# A minibinder against a helical surface of an XRE-family regulator

The target was a bacterial transcriptional regulator of the XRE family, a group known for binding DNA through a helix-turn-helix motif. The site lay in its N-terminal region, on helical segments and adjoining loops, where hydrophobic side chains were interspersed with charged ones.

Target sequence: MSEILDIANDMAQDLFRAGAMGEITMRQVKALCLPPKREFRPEDIRRIRLANHVSQAVFAAIIGTGKTTFQQWEQGQKKPSGPAQRLLDLIERKGLAALG

Starting binder, 79 residues: SEKERYEKMYEFVDEVERLVDEGKVKVSERLAEIVARIKGEDFAKALLAAGEDGKRRRLKEAVEELKRRFREKIEELSQ

In silico complex, binder last:
């Protein structure tokens, strides 16, 4: 999460606690600070893996999917599941260390 | 999209500016800590020490700077 998104979220929380902002607005701001469900193209998935210097087998094992399934994501034959997309987004932003 | 996240958050910060203009935002020590992340510690100390008009003016300056950073990020993501 970028610094300016964090600052805005913290400000929203302060305004909510002070009664200047409603609960619906606070929930909307919090949702914007969660990683979005981003659609990952095959080339994005390959780029993320290679940036972390791991094989398809190792990357698949780390994120909890099958090697063949992961290969199919990189080939464009299958799309990652919702949870997998969130993991890919986290890894893209913070690297594999974020999972340890 | 990532650009849309920043655009929607910009709308929130723009609404905060309106609340500041309307005198609806109280400056707490917590809010000053948040402002310090935008304008620095010396500005935040001056914000806390200021009278009510000075607090509103300084808080508006901080919110305007945050809006500028969001606009800059949105422009970056548009390229």
């Amino acid at each position: 999460m970028s610094e300016i998104l964090d600052i805005a979220n913290d400000m929203a929380q302060d305004l909510f606690r002070a009664g200047a902002m409603g609960e619906i607005t606070m929930r909307q701001v919090k949702a914007l600070c969660l990683p979005p469900k981003r659609e990952f193209r095959p080339e994005d998935i390959r780029r993320i893996r290679l940036a972390n210097h791991v094989s398809q087998a190792v990357f698949a094992a780390i994120i909890g999917t099958g090697k063949t399934t992961f290969q199919q994501w990189e080939q464009g034959q299958k799309k990652p599941s919702g949870p997998a997309q969130r993991l890919l987004d986290l890894i893209e932003r913070k690297g594999l260390a974020a999972l340890g | 999209s990532e650009k849309e996240r920043y655009e929607k958050m910009y709308e929130f910060v723009d609404e905060v500016e309106r609340l500041v203009d309307e005198g609806k935002v109280k400056v707490s020590e917590r809010l000053a800590e948040i402002v310090a992340r935008i304008k620095g510690e010396d500005f935040a100390k001056a914000l806390l020490a200021a009278g009510e008009d000075g607090k509103r003016r300084r808080l508006k300056e901080a919110v305007e700077e945050l809006k500028r950073r969001f606009r800059e990020k949105i422009e970056e993501l548009s390229q």

All structures and outcomes described here were computed, and none was tested by experiment. Each mutant was made from the best design so far and compared with it.

## Helix 1 and the contacts around it

The first mutant carried D14→E, in binder helix 1, where the aspartate had no lasting contact with the target. Relative to the starting design, the mutation was judged likely to be neutral for binding, and it was not kept. The glutamate also stayed clear of the target, although binder R30 now lay against target D14.

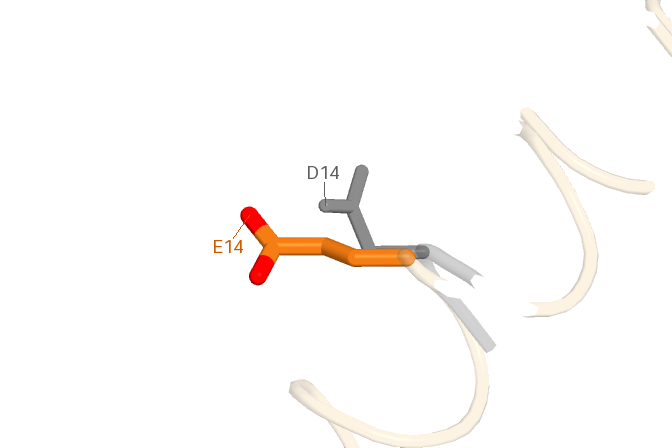
Binder D14→E, with no target residue near enough to draw; close-ups show the old side chain in gray, the new one in orange and target residues in blue. These views use one predicted model apiece and draw its polar contacts as dashes; only those that persist from model to model count as bonds in the text.

R5→I/R30→N/I34→G/R69→M spanned binder helices 1, 2 and 4. R5 had hydrogen-bonded to the backbone of target L32 and rested on P36, while R30 sat near the like-charged target R17. I34 had covered target D10 and M11, and R69 lay against I4. With these mutations, much of the predicted affinity was lost, and the mutant could not be placed reliably on the target. Isoleucine cannot supply arginine's hydrogen bond, and glycine removes packing and loosens a helix, but the individual effects could not be separated.

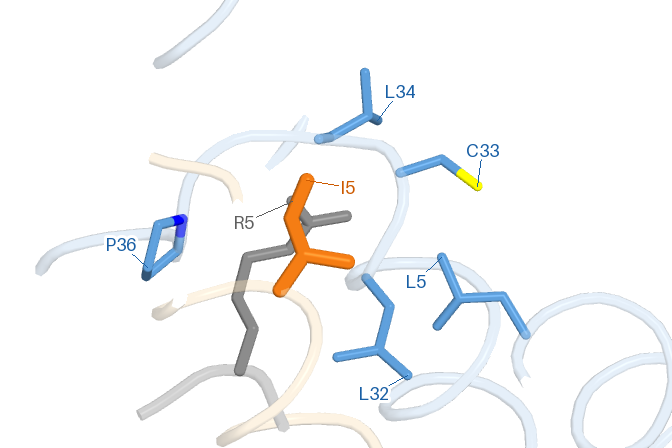
Binder R5→I, with target L5, L32, C33, L34 and P36.

L31→Q changed a leucine in binder helix 2 that had packed against target M11. It was expected to lower affinity. The glutamine turned to target D14, touching it and forming a hydrogen bond, and binder R30 also met D14. A hydrogen bond that competes with water probably made a poor exchange for hydrophobic contact with methionine.

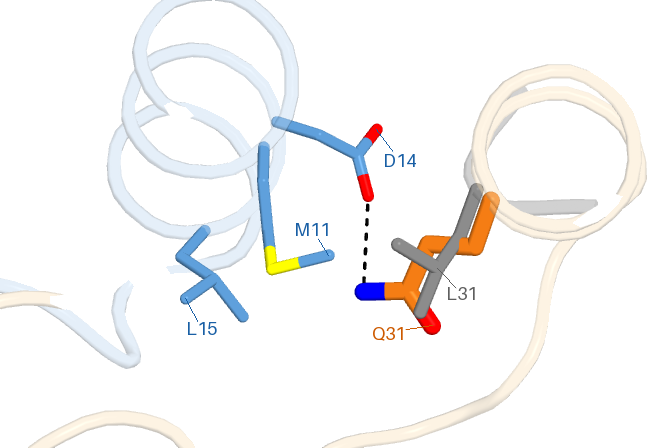
Binder L31→Q, with target M11, D14 and L15.

Y6→G/F12→V/R69→Y/F70→W altered binder helices 1 and 4. Y6 had hydrogen-bonded to target S2 and packed against S2, I4 and L5, and F12 had spanned A8, A12, M21, T25 and V29. R69 had touched target I4, and F70 had covered I4, L5 and A8. This mutant was predicted to perform far worse than the starting design, and no trustworthy binding arrangement emerged. Removing rings from helix 1 while adding bulk to helix 4 may have spoiled the fit, though no one mutation could be blamed.

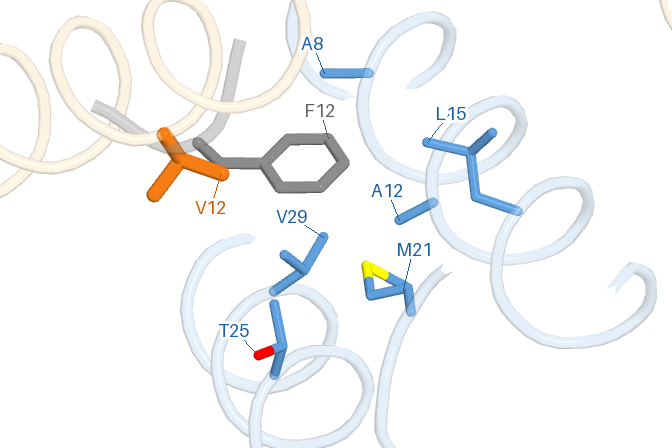
Binder F12→V, with the mutant laid onto the earlier design's pose, beside target A8, A12, L15, M21, T25 and V29.

K8→P/M9→I/K24→V/V25→F involved binder helix 1 and the following loop. K8 had leaned on target L32, and M9 on L5, A8, V29 and L32. In the loop, K24 had grazed target A20 and V25 had packed against L15. The combination was judged likely to be severely detrimental to binding, and its position on the target was uncertain. Proline within a helix interrupts backbone hydrogen bonding, making K8→P a plausible cause, but it was never tried alone.

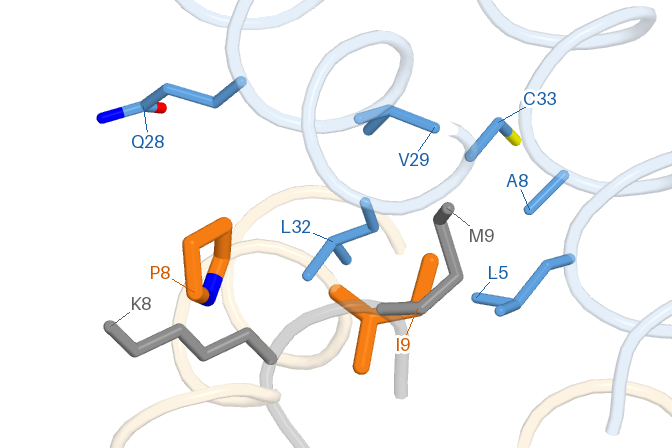
Binder M9→I and K8→P, with target L5, A8, Q28, V29, L32 and C33.

## The hydrophobic face of helix 1

F12→E replaced the binder ring that lay across target A8, A12, M21, T25 and V29. As a result, predicted affinity was lost. The glutamate retained only V29, while binder L66 gained contact with target A8. A smaller, charged side chain probably covered this largely nonpolar patch poorly and was costly to withdraw from water.

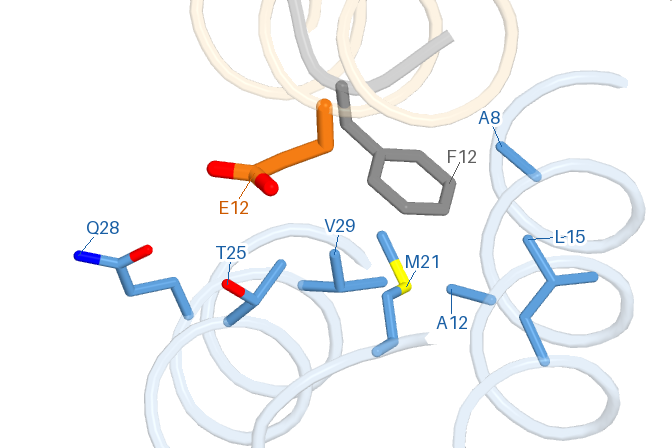
Binder F12→E, with target A8, A12, L15, M21, T25, Q28 and V29.

F12→W put a larger ring on the same patch. It was expected to raise affinity, and this mutant became the best design so far. The tryptophan kept target A8, A12, M21 and V29 and reached M11 in place of T25. Its neighbors adjusted: binder M9 exchanged target L5 and A8 for C33, and binder L66 exchanged I4 for M11. The broader ring may have filled the space between the target's methionines more fully, at least with M9 beside it.

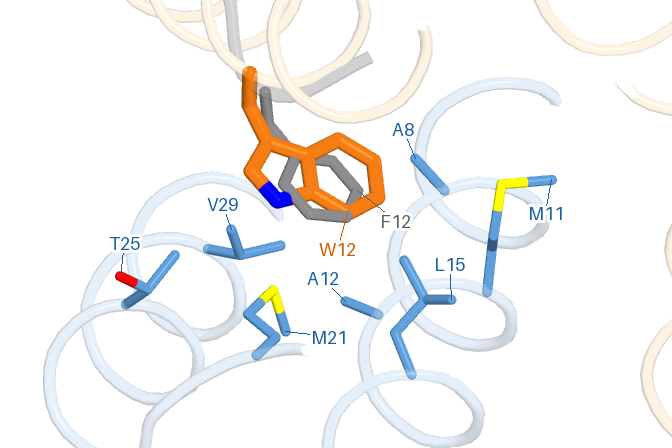
Binder F12→W, with target A8, M11, A12, L15, M21, T25 and V29.

M9→L came next, one helical turn away, where the binder's methionine now touched target V29, L32 and C33. The mutant was predicted to perform better than the best design so far, and L9 was carried forward with W12. The leucine kept L32 and C33 but let go of V29, so the contacts alone did not explain the gain. Leucine is less flexible than methionine and may have given up less freedom on binding.

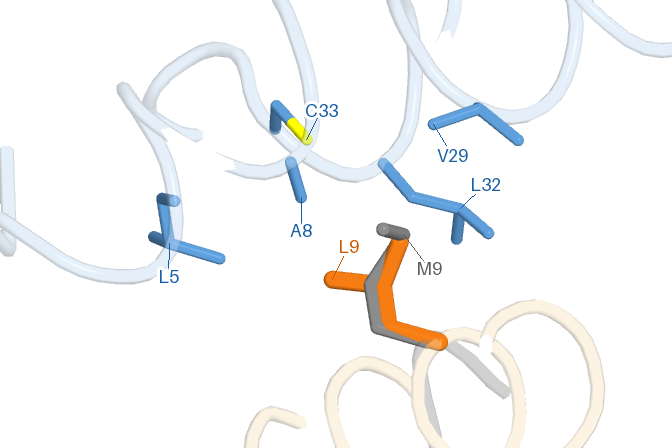
Binder M9→L, with target L5, A8, V29, L32 and C33.

I74→V shortened a side chain in binder helix 4 that had no persistent contact with the target. It was judged likely to be neutral for binding and was not adopted. The valine was likewise uninvolved, so the missing carbon apparently mattered little to the interface.

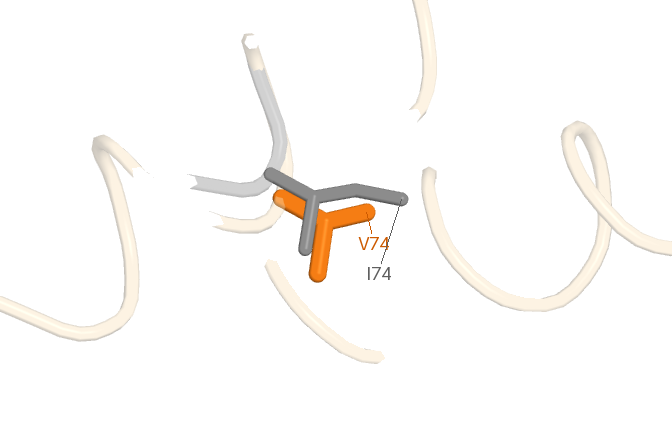
Binder I74→V, with no target residue close enough to draw.

W12→F restored the binder's original ring, now beside L9, in place of the tryptophan covering target A8, M11, A12, M21 and V29. Predicted affinity was neither clearly gained nor lost, and W12 stayed. The phenylalanine held the same patch except for M11, which binder L31 also released. However, binder V16 picked up M11 and L9 reached V29. This repacking may have compensated, and it suggested that tryptophan's earlier advantage depended on its neighbors.

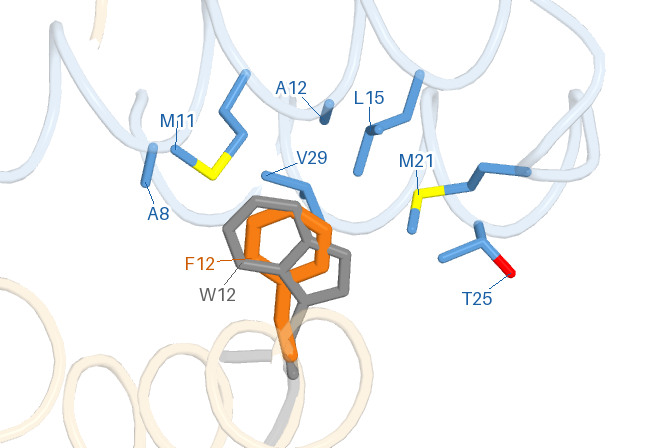
Binder W12→F, with target A8, M11, A12, L15, M21, T25 and V29.

## The loop and the rim of the interface

K3→L/D14→E/E15→Q/K26→P changed three binder residues in helix 1 and one in the following loop, none of which had steadily touched the target. Together they were expected to raise affinity, and all four entered the best design so far. P26 packed against target A18 and Q15 brushed T25, while L3 and E14 stayed out of contact. Binder R5 also gained a hydrogen bond to the backbone of target C33. Proline may have stiffened the loop while adding nonpolar contact, but the credit belonged to the set; only D14→E had been tried alone, with little effect.

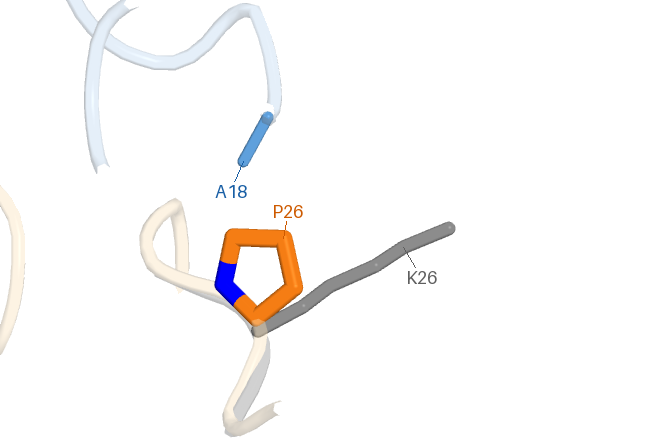
Binder K26→P, with target A18.

K8→I/S28→Q/R30→Y/R69→M altered the binder's rim. K8 had rested on target L32, and S28 had just reached D14. R30 had lain against target D14 and the like-charged R17, and R69 against I4. The mutant was predicted to perform worse than the best design so far. I8 and M69 kept their predecessors' partners, Q28 had none, and Y30 packed against D14 and A18. Binder R5 lost its bond to target C33, and L31 lost M11. Any relief of repulsion from R17 was apparently outweighed, though the responsible mutation was not isolated.

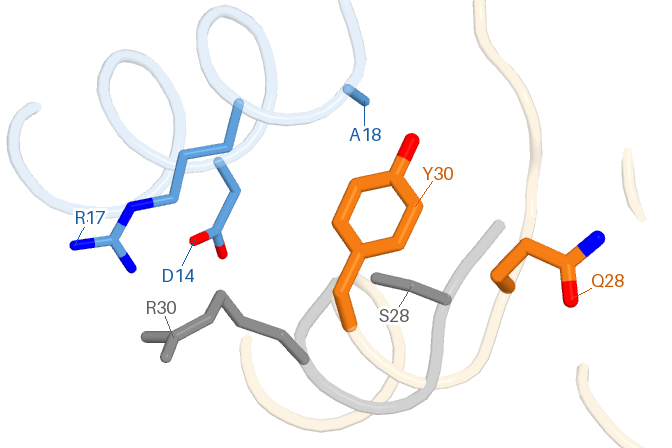
Binder R30→Y and S28→Q, with target D14, R17 and A18.

E11→N removed a charge from binder helix 1, at a position with no regular partner on the target. It was judged likely to be neutral for binding and was set aside. The asparagine found no partner either. The bond from binder R5 to target C33 disappeared, suggesting that this particular bond contributed little.

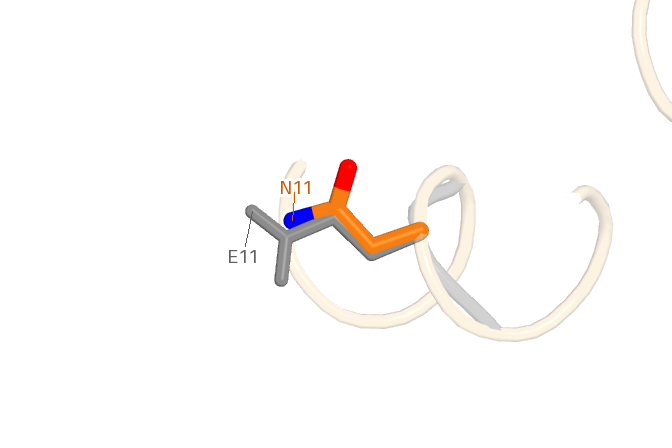
Binder E11→N, with no target residue close enough to draw.

S28→T added a methyl group to the binder loop serine that only grazed target D14. Modelled affinity was essentially neither gained nor lost, and the serine remained. The threonine did hydrogen-bond to D14, but such a bond at the rim may merely have replaced one to water.

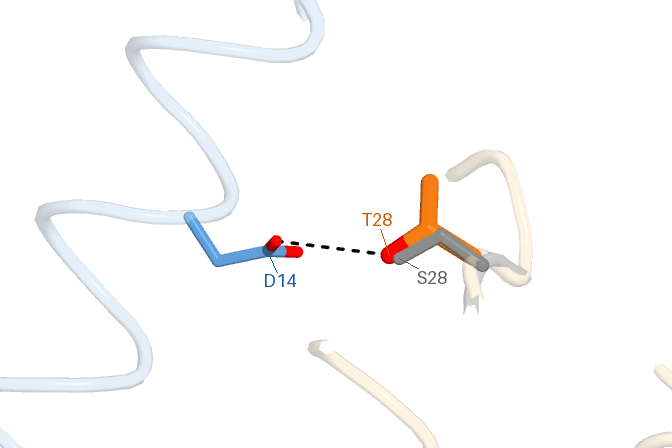
Binder S28→T, with target D14.

## The center and flanks of the binding face

W12→L substituted an aliphatic side chain for the binder ring on target A8, M11, A12, M21 and V29. It was expected to lower affinity sharply. The leucine touched only Q28 and V29, leaving the alanines and methionines that tryptophan had covered. Hydrophobicity alone was apparently insufficient, and the patch seemed to need the reach and flat face of an aromatic ring.

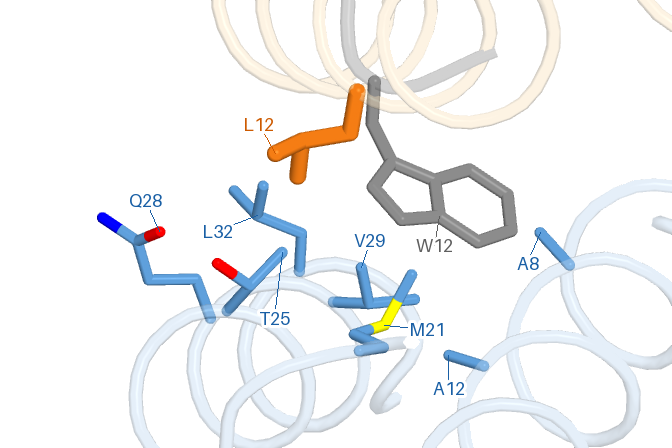
Binder W12→L, with target A8, A12, M21, T25, Q28, V29 and L32.

K8→F/L9→A/W12→L/E76→I paired that mutation with further changes in binder helices 1 and 4. K8 had touched target L32, L9 had touched L32 and C33, W12 had covered its usual patch, and E76 had made no stable contact. This mutant was predicted to perform far worse than the best design so far. F8 met target Q28 and L32, A9 scarcely reached L5 and L32, L12 lay on V29 and L32, and I76 remained uninvolved.

Elsewhere, binder R5 lost its packing on target L32 and its bond to L34, and P26 left A18. New contacts of binder Y6, V16 and L66, with target S2, M11 and I4 respectively, did not compensate. W12→L could plausibly account for the decline, and a ring at position 8 did not appear to stand in for one at 12.

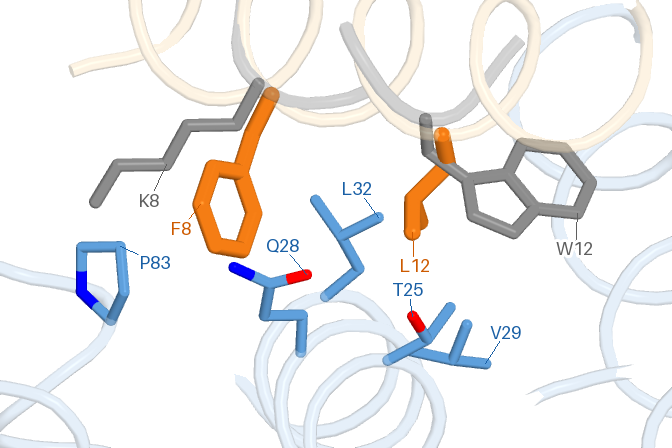
Binder W12→L and K8→F, with the old binder laid onto the new pose, beside target T25, Q28, V29, L32 and P83.

K60→H changed a lysine in binder helix 4 that had no sustained contact with the target. It was judged likely to be neutral for binding and was not retained. The histidine also lay outside the interface, which probably explained the indifference.

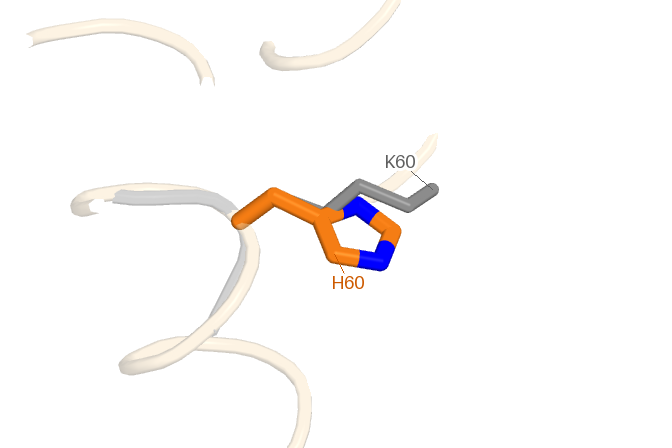
Binder K60→H, with no target residue close enough to draw.

R5→Y replaced the arginine in binder helix 1 that packed against target L32 and hydrogen-bonded to the backbone of L32, C33 and L34. As a result, predicted affinity was lost. The tyrosine packed against L32 and P36 but made none of those bonds. Backbone carbonyls at the end of a helix are good acceptors for arginine's guanidinium group, and ring packing probably could not replace that arrangement.

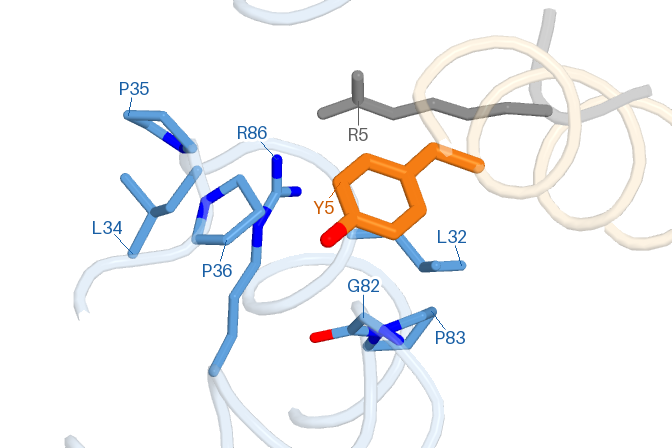
Binder R5→Y, with target L32, L34, P35, P36, G82, P83 and R86.

## The interface as a whole

The best design overall carried K3→L/M9→L/F12→W/D14→E/E15→Q/K26→P. It was predicted to bind far better than the starting design, with a confidently modelled interface.

Final binder sequence: SELERYEKLYEWVEQVERLVDEGKVPVSERLAEIVARIKGEDFAKALLAAGEDGKRRRLKEAVEELKRRFREKIEELSQ

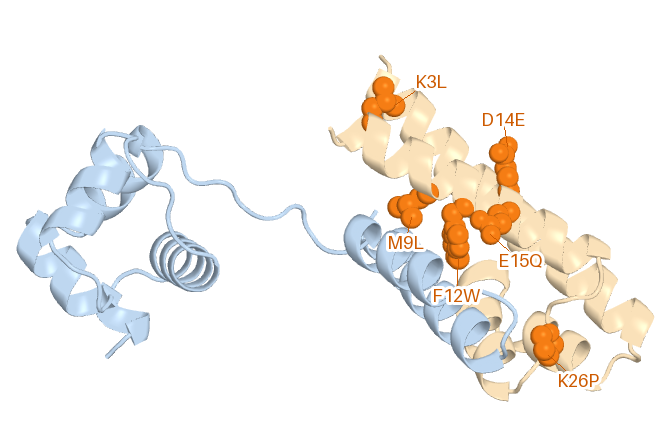
The final complex, with the target in pale blue, the binder in pale orange and the side chains that differ from the start as orange spheres.

The predictions favored a hydrophobic binding face centered on an aromatic residue at binder position 12, over target A8, A12, M21 and V29. Tryptophan also reached M11, though phenylalanine did about as well once position 9 was leucine. That leucine suited target L32 and C33, binder L31 suited target M11, and binder R5 supplied hydrogen bonds to the target backbone from L32 to L34. P26 against target A18 belonged to a favorable set of mutations, without separate evidence of its own.

Other contacts were present in the final model but were never varied singly. Binder Y6, I38, L66, R69 and F70 surrounded the target's I4, L5 and I7, while V16 and V25 covered target L15. Binder I34 lay on target D10 and M11, and binder R37 formed a salt bridge with D10.

The predictions disfavored a charged or aliphatic replacement for the ring at binder position 12, a polar replacement for L31, and trading R5's hydrogen bonds for ring packing. Glycine or proline within the contacting helices appeared only in combinations that fared badly and warranted caution. Added hydrogen bonds to target D14 and single mutations away from the interface brought no predicted gain.